The site to be covered on this target is a hard mix for a small helical binder. Its middle is a sheet surface rich in aromatic and aliphatic side chains, which rewards close, greasy contact. Its edges carry charge of both signs, mostly acidic but with an arginine among them, so a charged side chain that suits one edge may be repelled at another. A binder has to fill the middle without leaving polar groups stranded, and match the edges charge by charge.

The target is a nickel transport protein from Rhodobacterales, and the sequence used here may be only one domain of it. The binder is a 66-residue minibinder that lays two helices across the site. Nothing here was tested at the bench: the structures, and every effect on binding, are a model's predictions.

Target sequence: MKRLIALLTAAVVSSTAAVAHQLNVFAYVEDGTVVVESRFSNGNLPQLGEVSVLDAGGEALMLLPLQEDGTVRFPLDPVHADTGLLIEVRTGEGHDNYWILTPDDIARGSGS

Starting binder, the first baseline: QPSREEQRRLLEELWNTTAKGEAEEALRELEAELAKEQGGPLSPKERRALRVRFLIAAKSAFERQA

Backbone model:
């Protein structure tokens, strides 16, 4: 009886944990710096992660490790202001997502 | 009236819930058409470049309409 309840509890927890690991990615420009913020849907921060910054032609400009607070910051090169960037975040648990930083997103962070 | 930050957040949520999936499906259709046109699948590099250009363009167009 106790063992069956424990097995059912473990199954439920496992299913819930899998759903709770959806990765949310946000990025914006602040004072010439691109700020990337990553967080799982359950509020936890990814413990491992890599951020790829791609130009509009699909070339990787940089690869950066996520910081402990789930963020990455890098200077915006103004040559990409009119074309935009794609920011991919890959965690070690197979949960990946991306943020499209558009020319309008860049302009909002550069103007005021 | 929502602040500029609130407006941006709402626009991003609208993109994620309404247009992003349609854009990704349109991208898959475009990939298939280009593969047919060139007589073979796109290379991984070609697909990555197409994906980035297409998604930036699609979201930019969505933002201009909103």

On the target, the greasy middle includes F26, Y28, L54, L86, Y98, W99 and I100. Around it sit the acids E37, E59, D104 and D105, and the basic R108. In the baseline, the binder's first helix reaches this surface through R8, E12, W15, K20 and E24, and its second through K45, R48, V52, L55, I56, K59 and E63.

The first variant is E12M. E12 is on helix 1, where it lies against the target's W99. For the E12M variant, we'd expect binding to be on par with the baseline's, so the baseline stays. M12 is modelled against both F26 and W99, and the binder's R51 now rests on Y98. Methionine suits this greasy patch better than a charged side chain does, but the extra contact seems to add little overall.

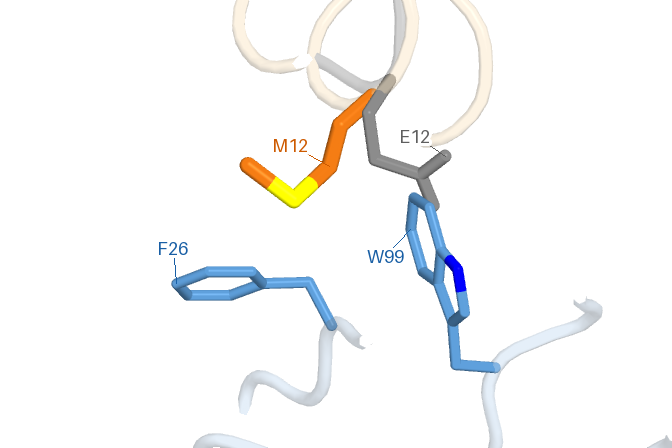
E12M, with the old side chain in gray, the new one in orange, and the target's F26 and W99 in blue. Each close-up shows one of several predicted models, with close polar atoms joined by dashes; the text counts only contacts that most of the models share.

The next variant combines K45N and V52I, both on helix 2. K45 forms a salt bridge with the target's E59, while V52 nestles among L54, A56, G58 and L86. The K45N and V52I pair, within the binding region of the binder, is predicted to disfavor binding to the target, and the baseline is kept. The model doesn't settle on a placement for either new side chain. Asparagine has no charge to offer E59, which may contribute, but the swaps came together and the cost can't be divided.

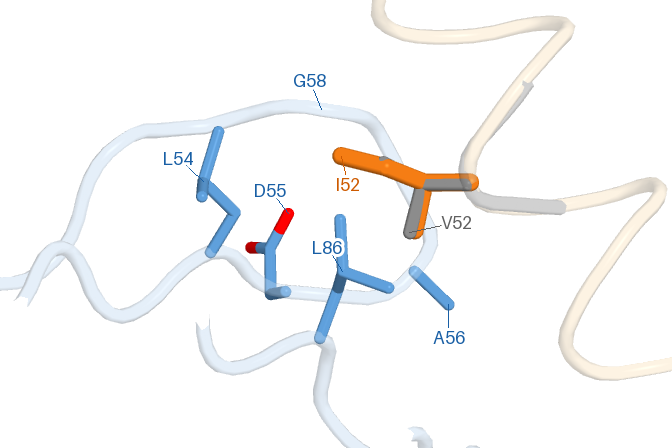
V52I, drawn with the target's L54, D55, A56, G58 and L86.

E24M and L55W come next, one on each helix. E24 hydrogen-bonds to the target's Y98, and L55 fills a spot against Y98 and I100. Predicted binding to the target after E24M and L55W: reduced, tentatively, and by a wide margin. The baseline doesn't change. The new contacts can't be read with confidence. Methionine can't replace the carboxylate's hydrogen bond, and tryptophan is much larger than leucine; either could be behind the loss.

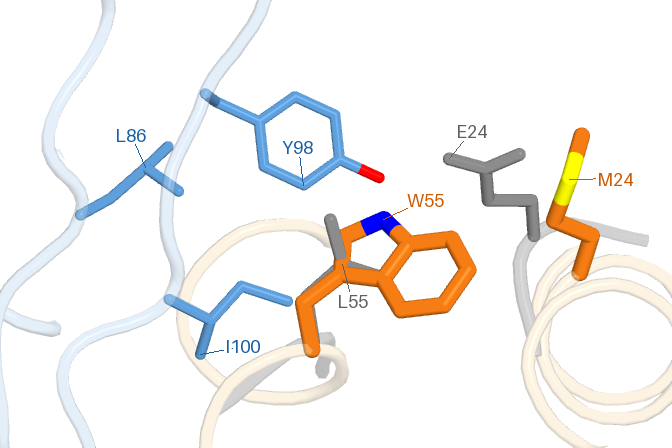
L55W and E24M, drawn with the target's L86, Y98 and I100.

Then R51K and V52M, neighbors on helix 2. R51 only grazes the target's Y98, whereas V52 sits in the same pocket of L54, A56, G58 and L86 as before. Consider R51K with V52M. Relative to the baseline, the predicted affinity of this binder for the target is lowered, so neither swap is kept. No reliable contacts are modelled for the new residues. R51K preserves the positive charge, while methionine is longer and more flexible than valine, so a poorer fit at 52 is a reasonable suspicion, though not an isolated one.

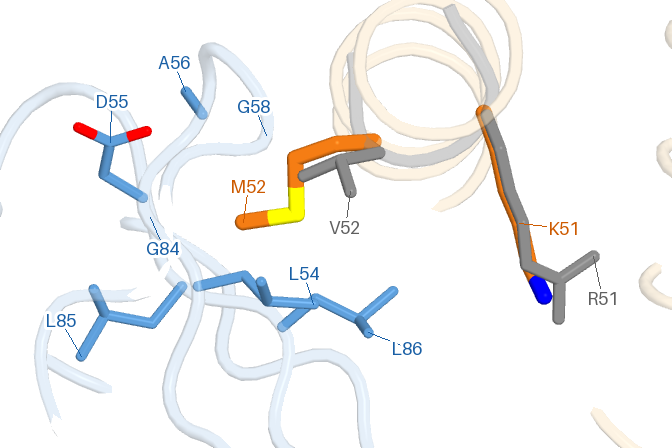
V52M and R51K, drawn with the target's L54, D55, A56, G58, G84, L85 and L86.

The following variant pairs R8W on helix 1 with L55F on helix 2. R8 lies along the target's R108, two positive charges close together; L55 again covers Y98 and I100. The R8W and L55F variant probably binds less strongly, by the model's estimate, and the baseline holds. Neither aromatic side chain is placed with confidence. R8W removes a like-charge clash, so a benefit there could be hidden by a cost at 55, but the pair can't show it.

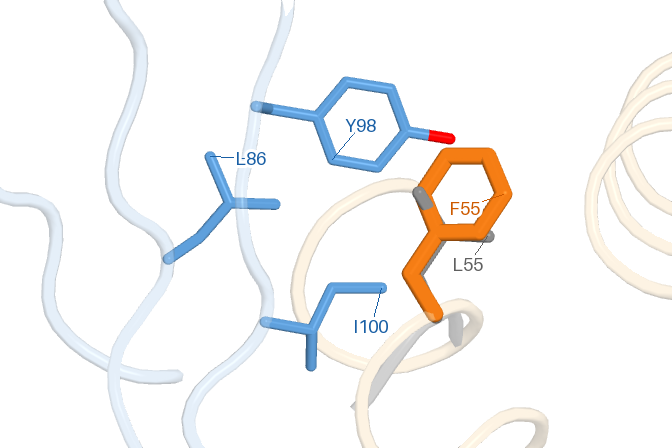
L55F, drawn with the target's L86, Y98 and I100.

R53K is a single swap on helix 2, at a residue that makes only slight contact with the target's A56. R53K is predicted to be, relative to the baseline, neutral for binding the target, and it isn't carried forward. K53 makes similarly light contact with A56 and G57. The charge is unchanged and the position is marginal, which probably explains the flat result.

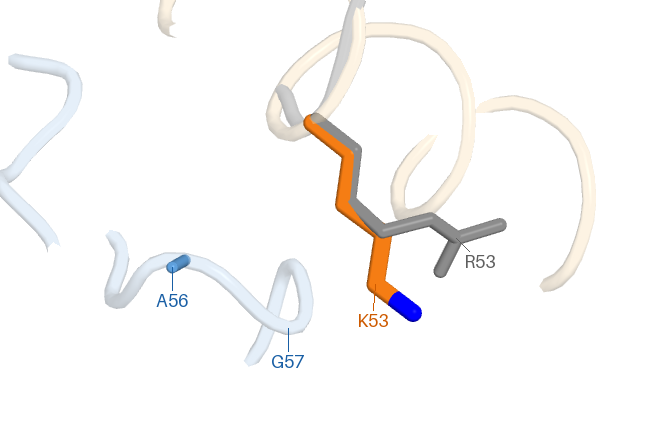
R53K, drawn with the target's A56 and G57.

K59E reverses a charge on helix 2. K59 hydrogen-bonds to the backbone of the target's I100 and lies against I100 and T102. For the K59E variant, we'd expect binding to be weaker than the baseline's, which therefore stays in place. The new contacts are not resolved with any certainty. The target's D104 and D105 are close to this end of the helix, so a negative side chain here probably meets repulsion where a positive one was welcome.

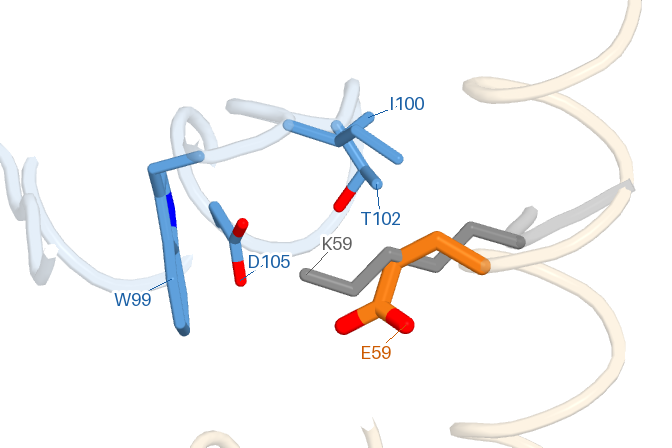
K59E, drawn with the target's W99, I100, T102 and D105.

L55Y changes the helix 2 leucine on its own. L55 is in contact with the target's Y98 and I100. L55Y within the binding region of the binder is predicted to disfavor binding to the target, and leucine is retained. Y55 has no dependable placement in the model. Tyrosine is both larger and more polar than leucine, and a spot shaped around a compact, greasy side chain probably accommodates neither change well.

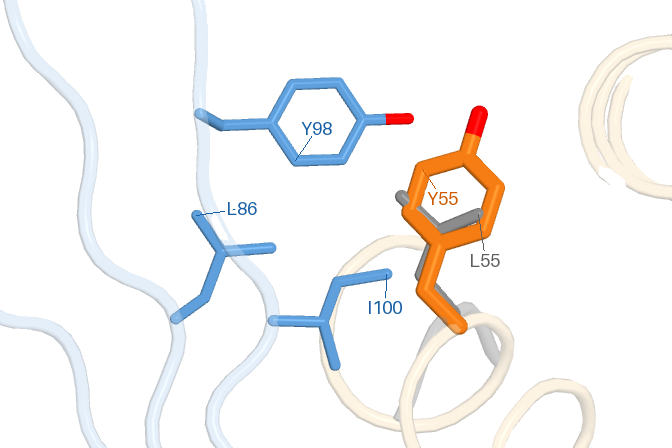
L55Y, drawn with the target's L86, Y98 and I100.

L55V and K59Q are tried together on helix 2. L55 makes the contact with Y98 and I100 just described, and K59 provides the hydrogen bond to the I100 backbone along with contact to I100 and T102. Predicted binding to the target after L55V and K59Q: reduced, tentatively, but the modelled drop is large. The baseline remains. Where the new side chains go is unclear. Valine covers less surface than leucine and glutamine lacks lysine's charge, so both swaps plausibly cost something, in unknown shares.

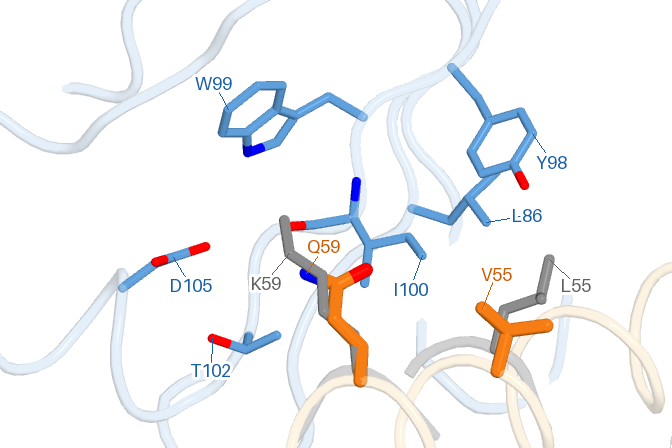
K59Q and L55V, drawn with the target's L86, Y98, W99, I100, T102 and D105.

E12L and K20S both fall on helix 1. E12 touches the target's W99, and K20 stretches along Y98. Consider E12L with K20S. Relative to the baseline, the predicted affinity of this binder for the target is lowered, and both swaps are dropped. The model gives no trustworthy contacts for either. Serine is far shorter than lysine and probably gives up cover over Y98; the separate effect of E12L is unknown.

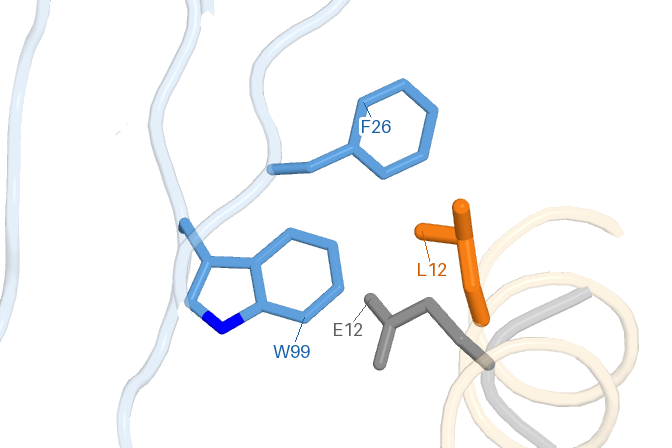
E12L, drawn with the target's F26 and W99.

K45R returns to the helix 2 lysine that pairs with the target's E59, this time keeping the positive charge. The K45R variant probably binds as strongly, according to the model, and the baseline is left as it is. The binder's modelled pose shifts, and R45 holds no lasting contact with the target. The contacts therefore don't explain why binding is unaffected, though the result hints that the bridge to E59 isn't essential.

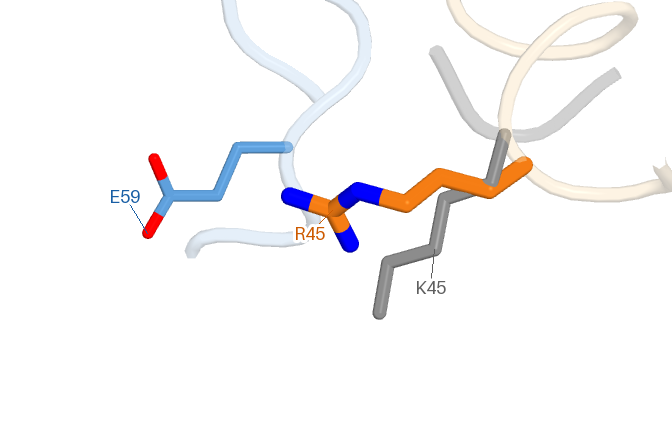
K45R, drawn with the target's E59.

R8Q and K59E are combined next. R8, on helix 1, is the arginine facing the target's R108; K59, on helix 2, holds the I100 backbone and touches T102. R8Q with K59E is predicted to be, relative to the baseline, detrimental to binding the target, and strongly so. The baseline is unchanged. Neither new residue has a firm modelled position. K59E was already predicted to be harmful by itself, and the acidic surroundings remain the likely reason; what R8Q adds or subtracts can't be told.

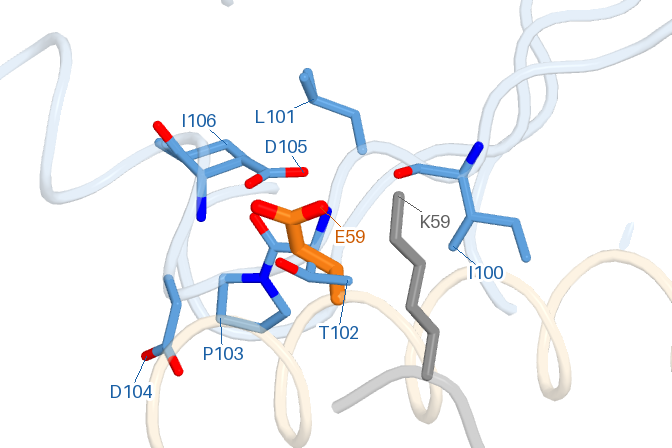
K59E, drawn with the target's I100, L101, T102, P103, D104, D105 and I106.

E12Q and E24D are two mild-looking swaps on helix 1. E12 lies on the target's W99, and E24 hydrogen-bonds to Y98. For the E12Q and E24D variant, we'd expect binding to be weaker than the baseline's, and it goes no further. The new contacts can't be read reliably. Aspartate is shorter than glutamate and may reach Y98 less easily, but E12Q changed at the same time.

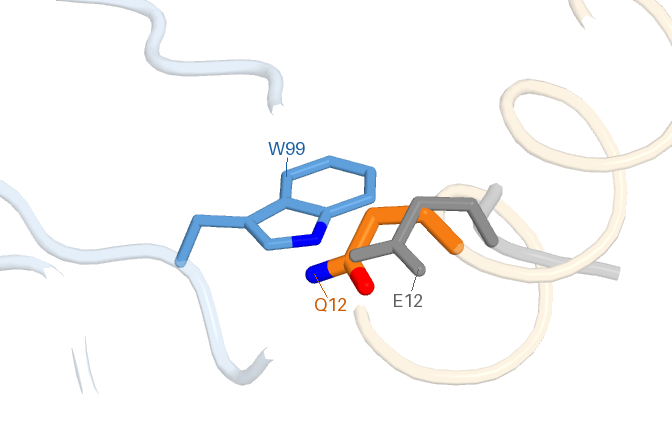
E12Q, drawn with the target's W99.

A19D and Q38R lie on helix 1, at positions with no lasting contact to the target. A19D and Q38R together are predicted to disfavor binding to the target, so the baseline survives. The model doesn't place the new side chains with confidence, and nothing in the contacts accounts for the loss.

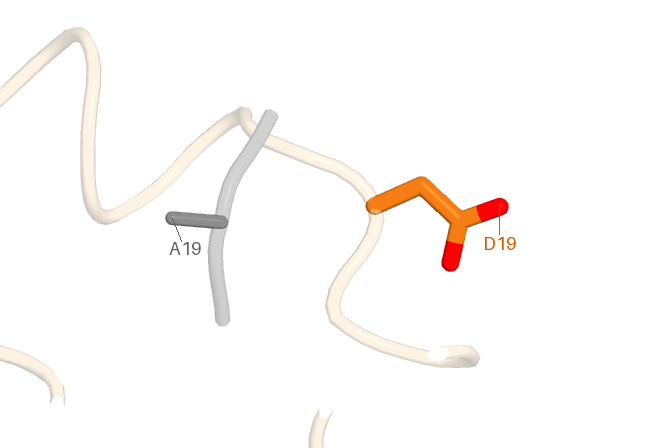
A19D, with no target residue close enough to be drawn.

R8Y tests position 8 of helix 1 alone. R8 rests on the target's R108 despite sharing its positive charge. Predicted binding to the target after R8Y: improved, tentatively, and by a large step. R8Y is carried forward, and the baseline now has Y8. The tyrosine still rests on R108, but without a like charge, which is the likely source of the gain. One new blemish appears: the binder's E12 now sits close to the target's D105, negative beside negative.

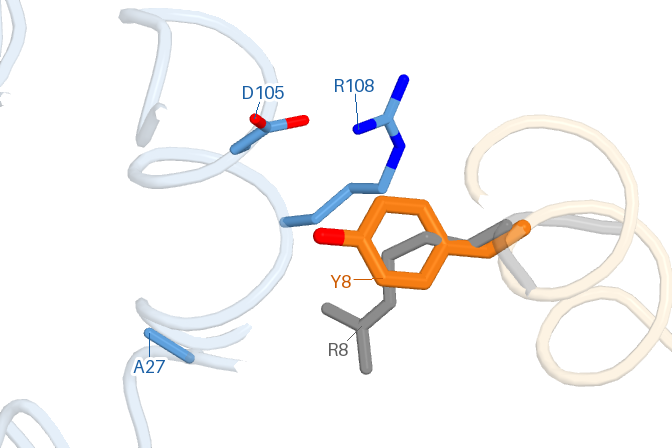
R8Y, drawn with the target's A27, D105 and R108.

E12H and Q65L are added to that baseline. E12, on helix 1, touches W99 and now has D105 as an unfriendly neighbor; Q65, on helix 2, has no lasting target contact. Consider E12H with Q65L. Relative to the baseline, the predicted affinity of this binder for the target is raised. Both swaps are kept and become part of the new baseline. H12 stays on W99, L65 still makes no steady contact, and Y8 now reaches F26 and Y28 and hydrogen-bonds to the backbone of A27. Losing the negative charge beside D105 probably helps, though Q65L can't be ruled out as a contributor.

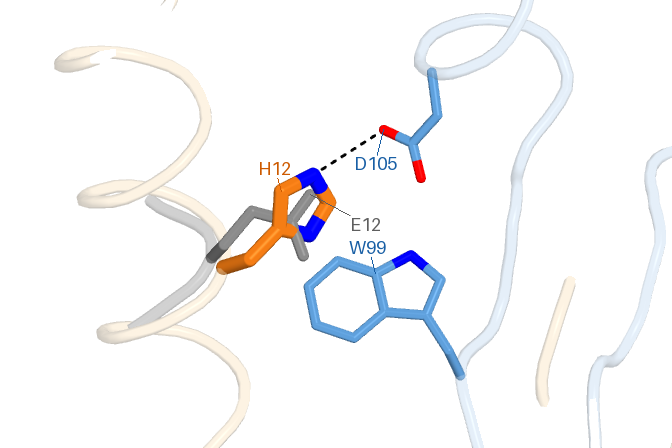
E12H, drawn with the target's W99 and D105.

K20Q and E24D are both on helix 1. In the current baseline, K20 hydrogen-bonds to the target's N97 and lies along Y98, while E24 hydrogen-bonds to Y98. The K20Q and E24D variant probably binds much less strongly, as modelled, and the baseline stands. Q20 keeps its contact with Y98 but loses the hydrogen bond to N97; D24 retains its own bond to Y98. The lost N97 bond may matter, but it seems a small change for so large a predicted effect.

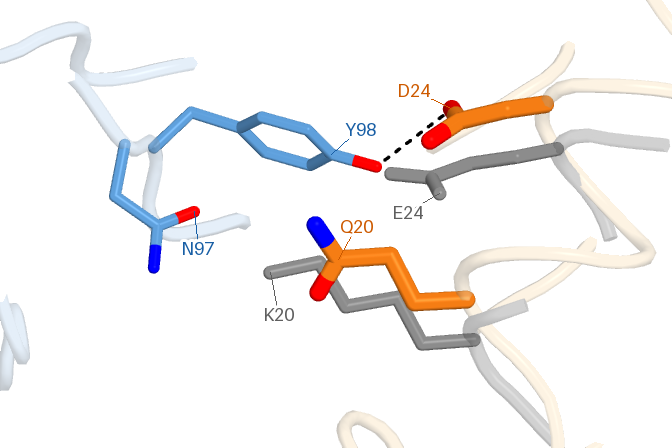
K20Q and E24D, drawn with the target's N97 and Y98.

R9E reverses a charge on helix 1. R9 lies on the target's F26 and forms a salt bridge with E37. R9E is predicted to be, relative to the baseline, detrimental to binding the target, and R9 is retained. E9 has only slight contact with F26, and the bridge is gone. A negative side chain can't pair with E37, which is probably the main cost.

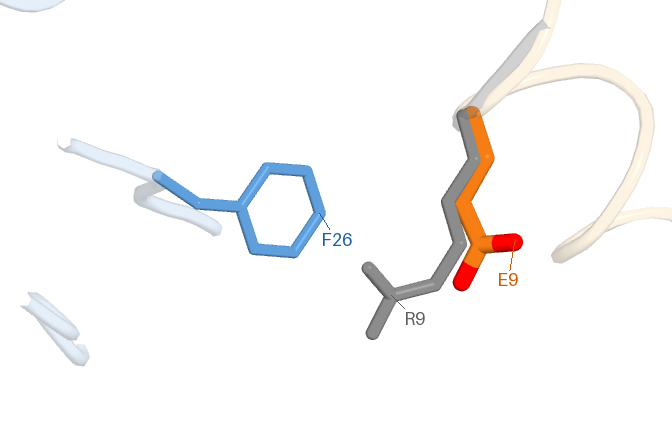
R9E, drawn with the target's F26.

The best design overall is thus the start plus R8Y, E12H and Q65L, with a large predicted improvement over the starting binder.

Final binder: QPSREEQYRLLHELWNTTAKGEAEEALRELEAELAKEQGGPLSPKERRALRVRFLIAAKSAFERLA

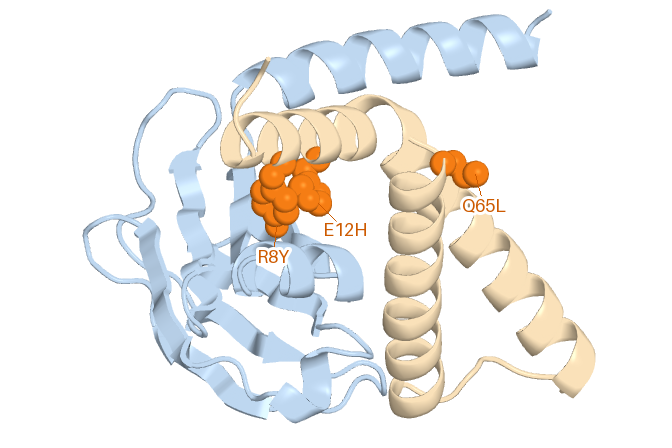
The whole final complex, with the target in pale blue, the binder in pale orange, and the side chains that differ from the start as orange spheres.

What this target appears to want is a greasy core with carefully matched edges. In the core, the predictions favor leucine at 55: tyrosine alone is predicted to weaken binding, and tryptophan, phenylalanine and valine appear only in pairs that lose. Valine at 52 looks worth keeping too, though isoleucine and methionine were never tried there alone. W15 and I56, which cover I100 and its surroundings, are untested but central to the modelled contact.

At the edges, sign matters most. Position 8 favors an aromatic, uncharged tyrosine beside R108, the clearest single gain. Position 9 favors arginine, facing E37, and position 59 favors lysine, which in the final model also bridges to D105; glutamate is predicted to hurt at both. Position 12 is best kept free of negative charge once Y8 is present, and histidine serves there, with the caveat that it arrived with Q65L. Position 45 tolerates lysine or arginine, and 53 likewise. Lysine at 20 and glutamate at 24 are the safer choices, since every variant that changed either is predicted to lose, though always as part of a pair.

The things to avoid, then, are acids facing E37 or the D104 and D105 edge, a positive charge pressed against R108, and bulky or polar replacements for L55. One open question is E63, which hydrogen-bonds to T102 yet sits near D104 and D105; no swap has tested whether that trade is worthwhile.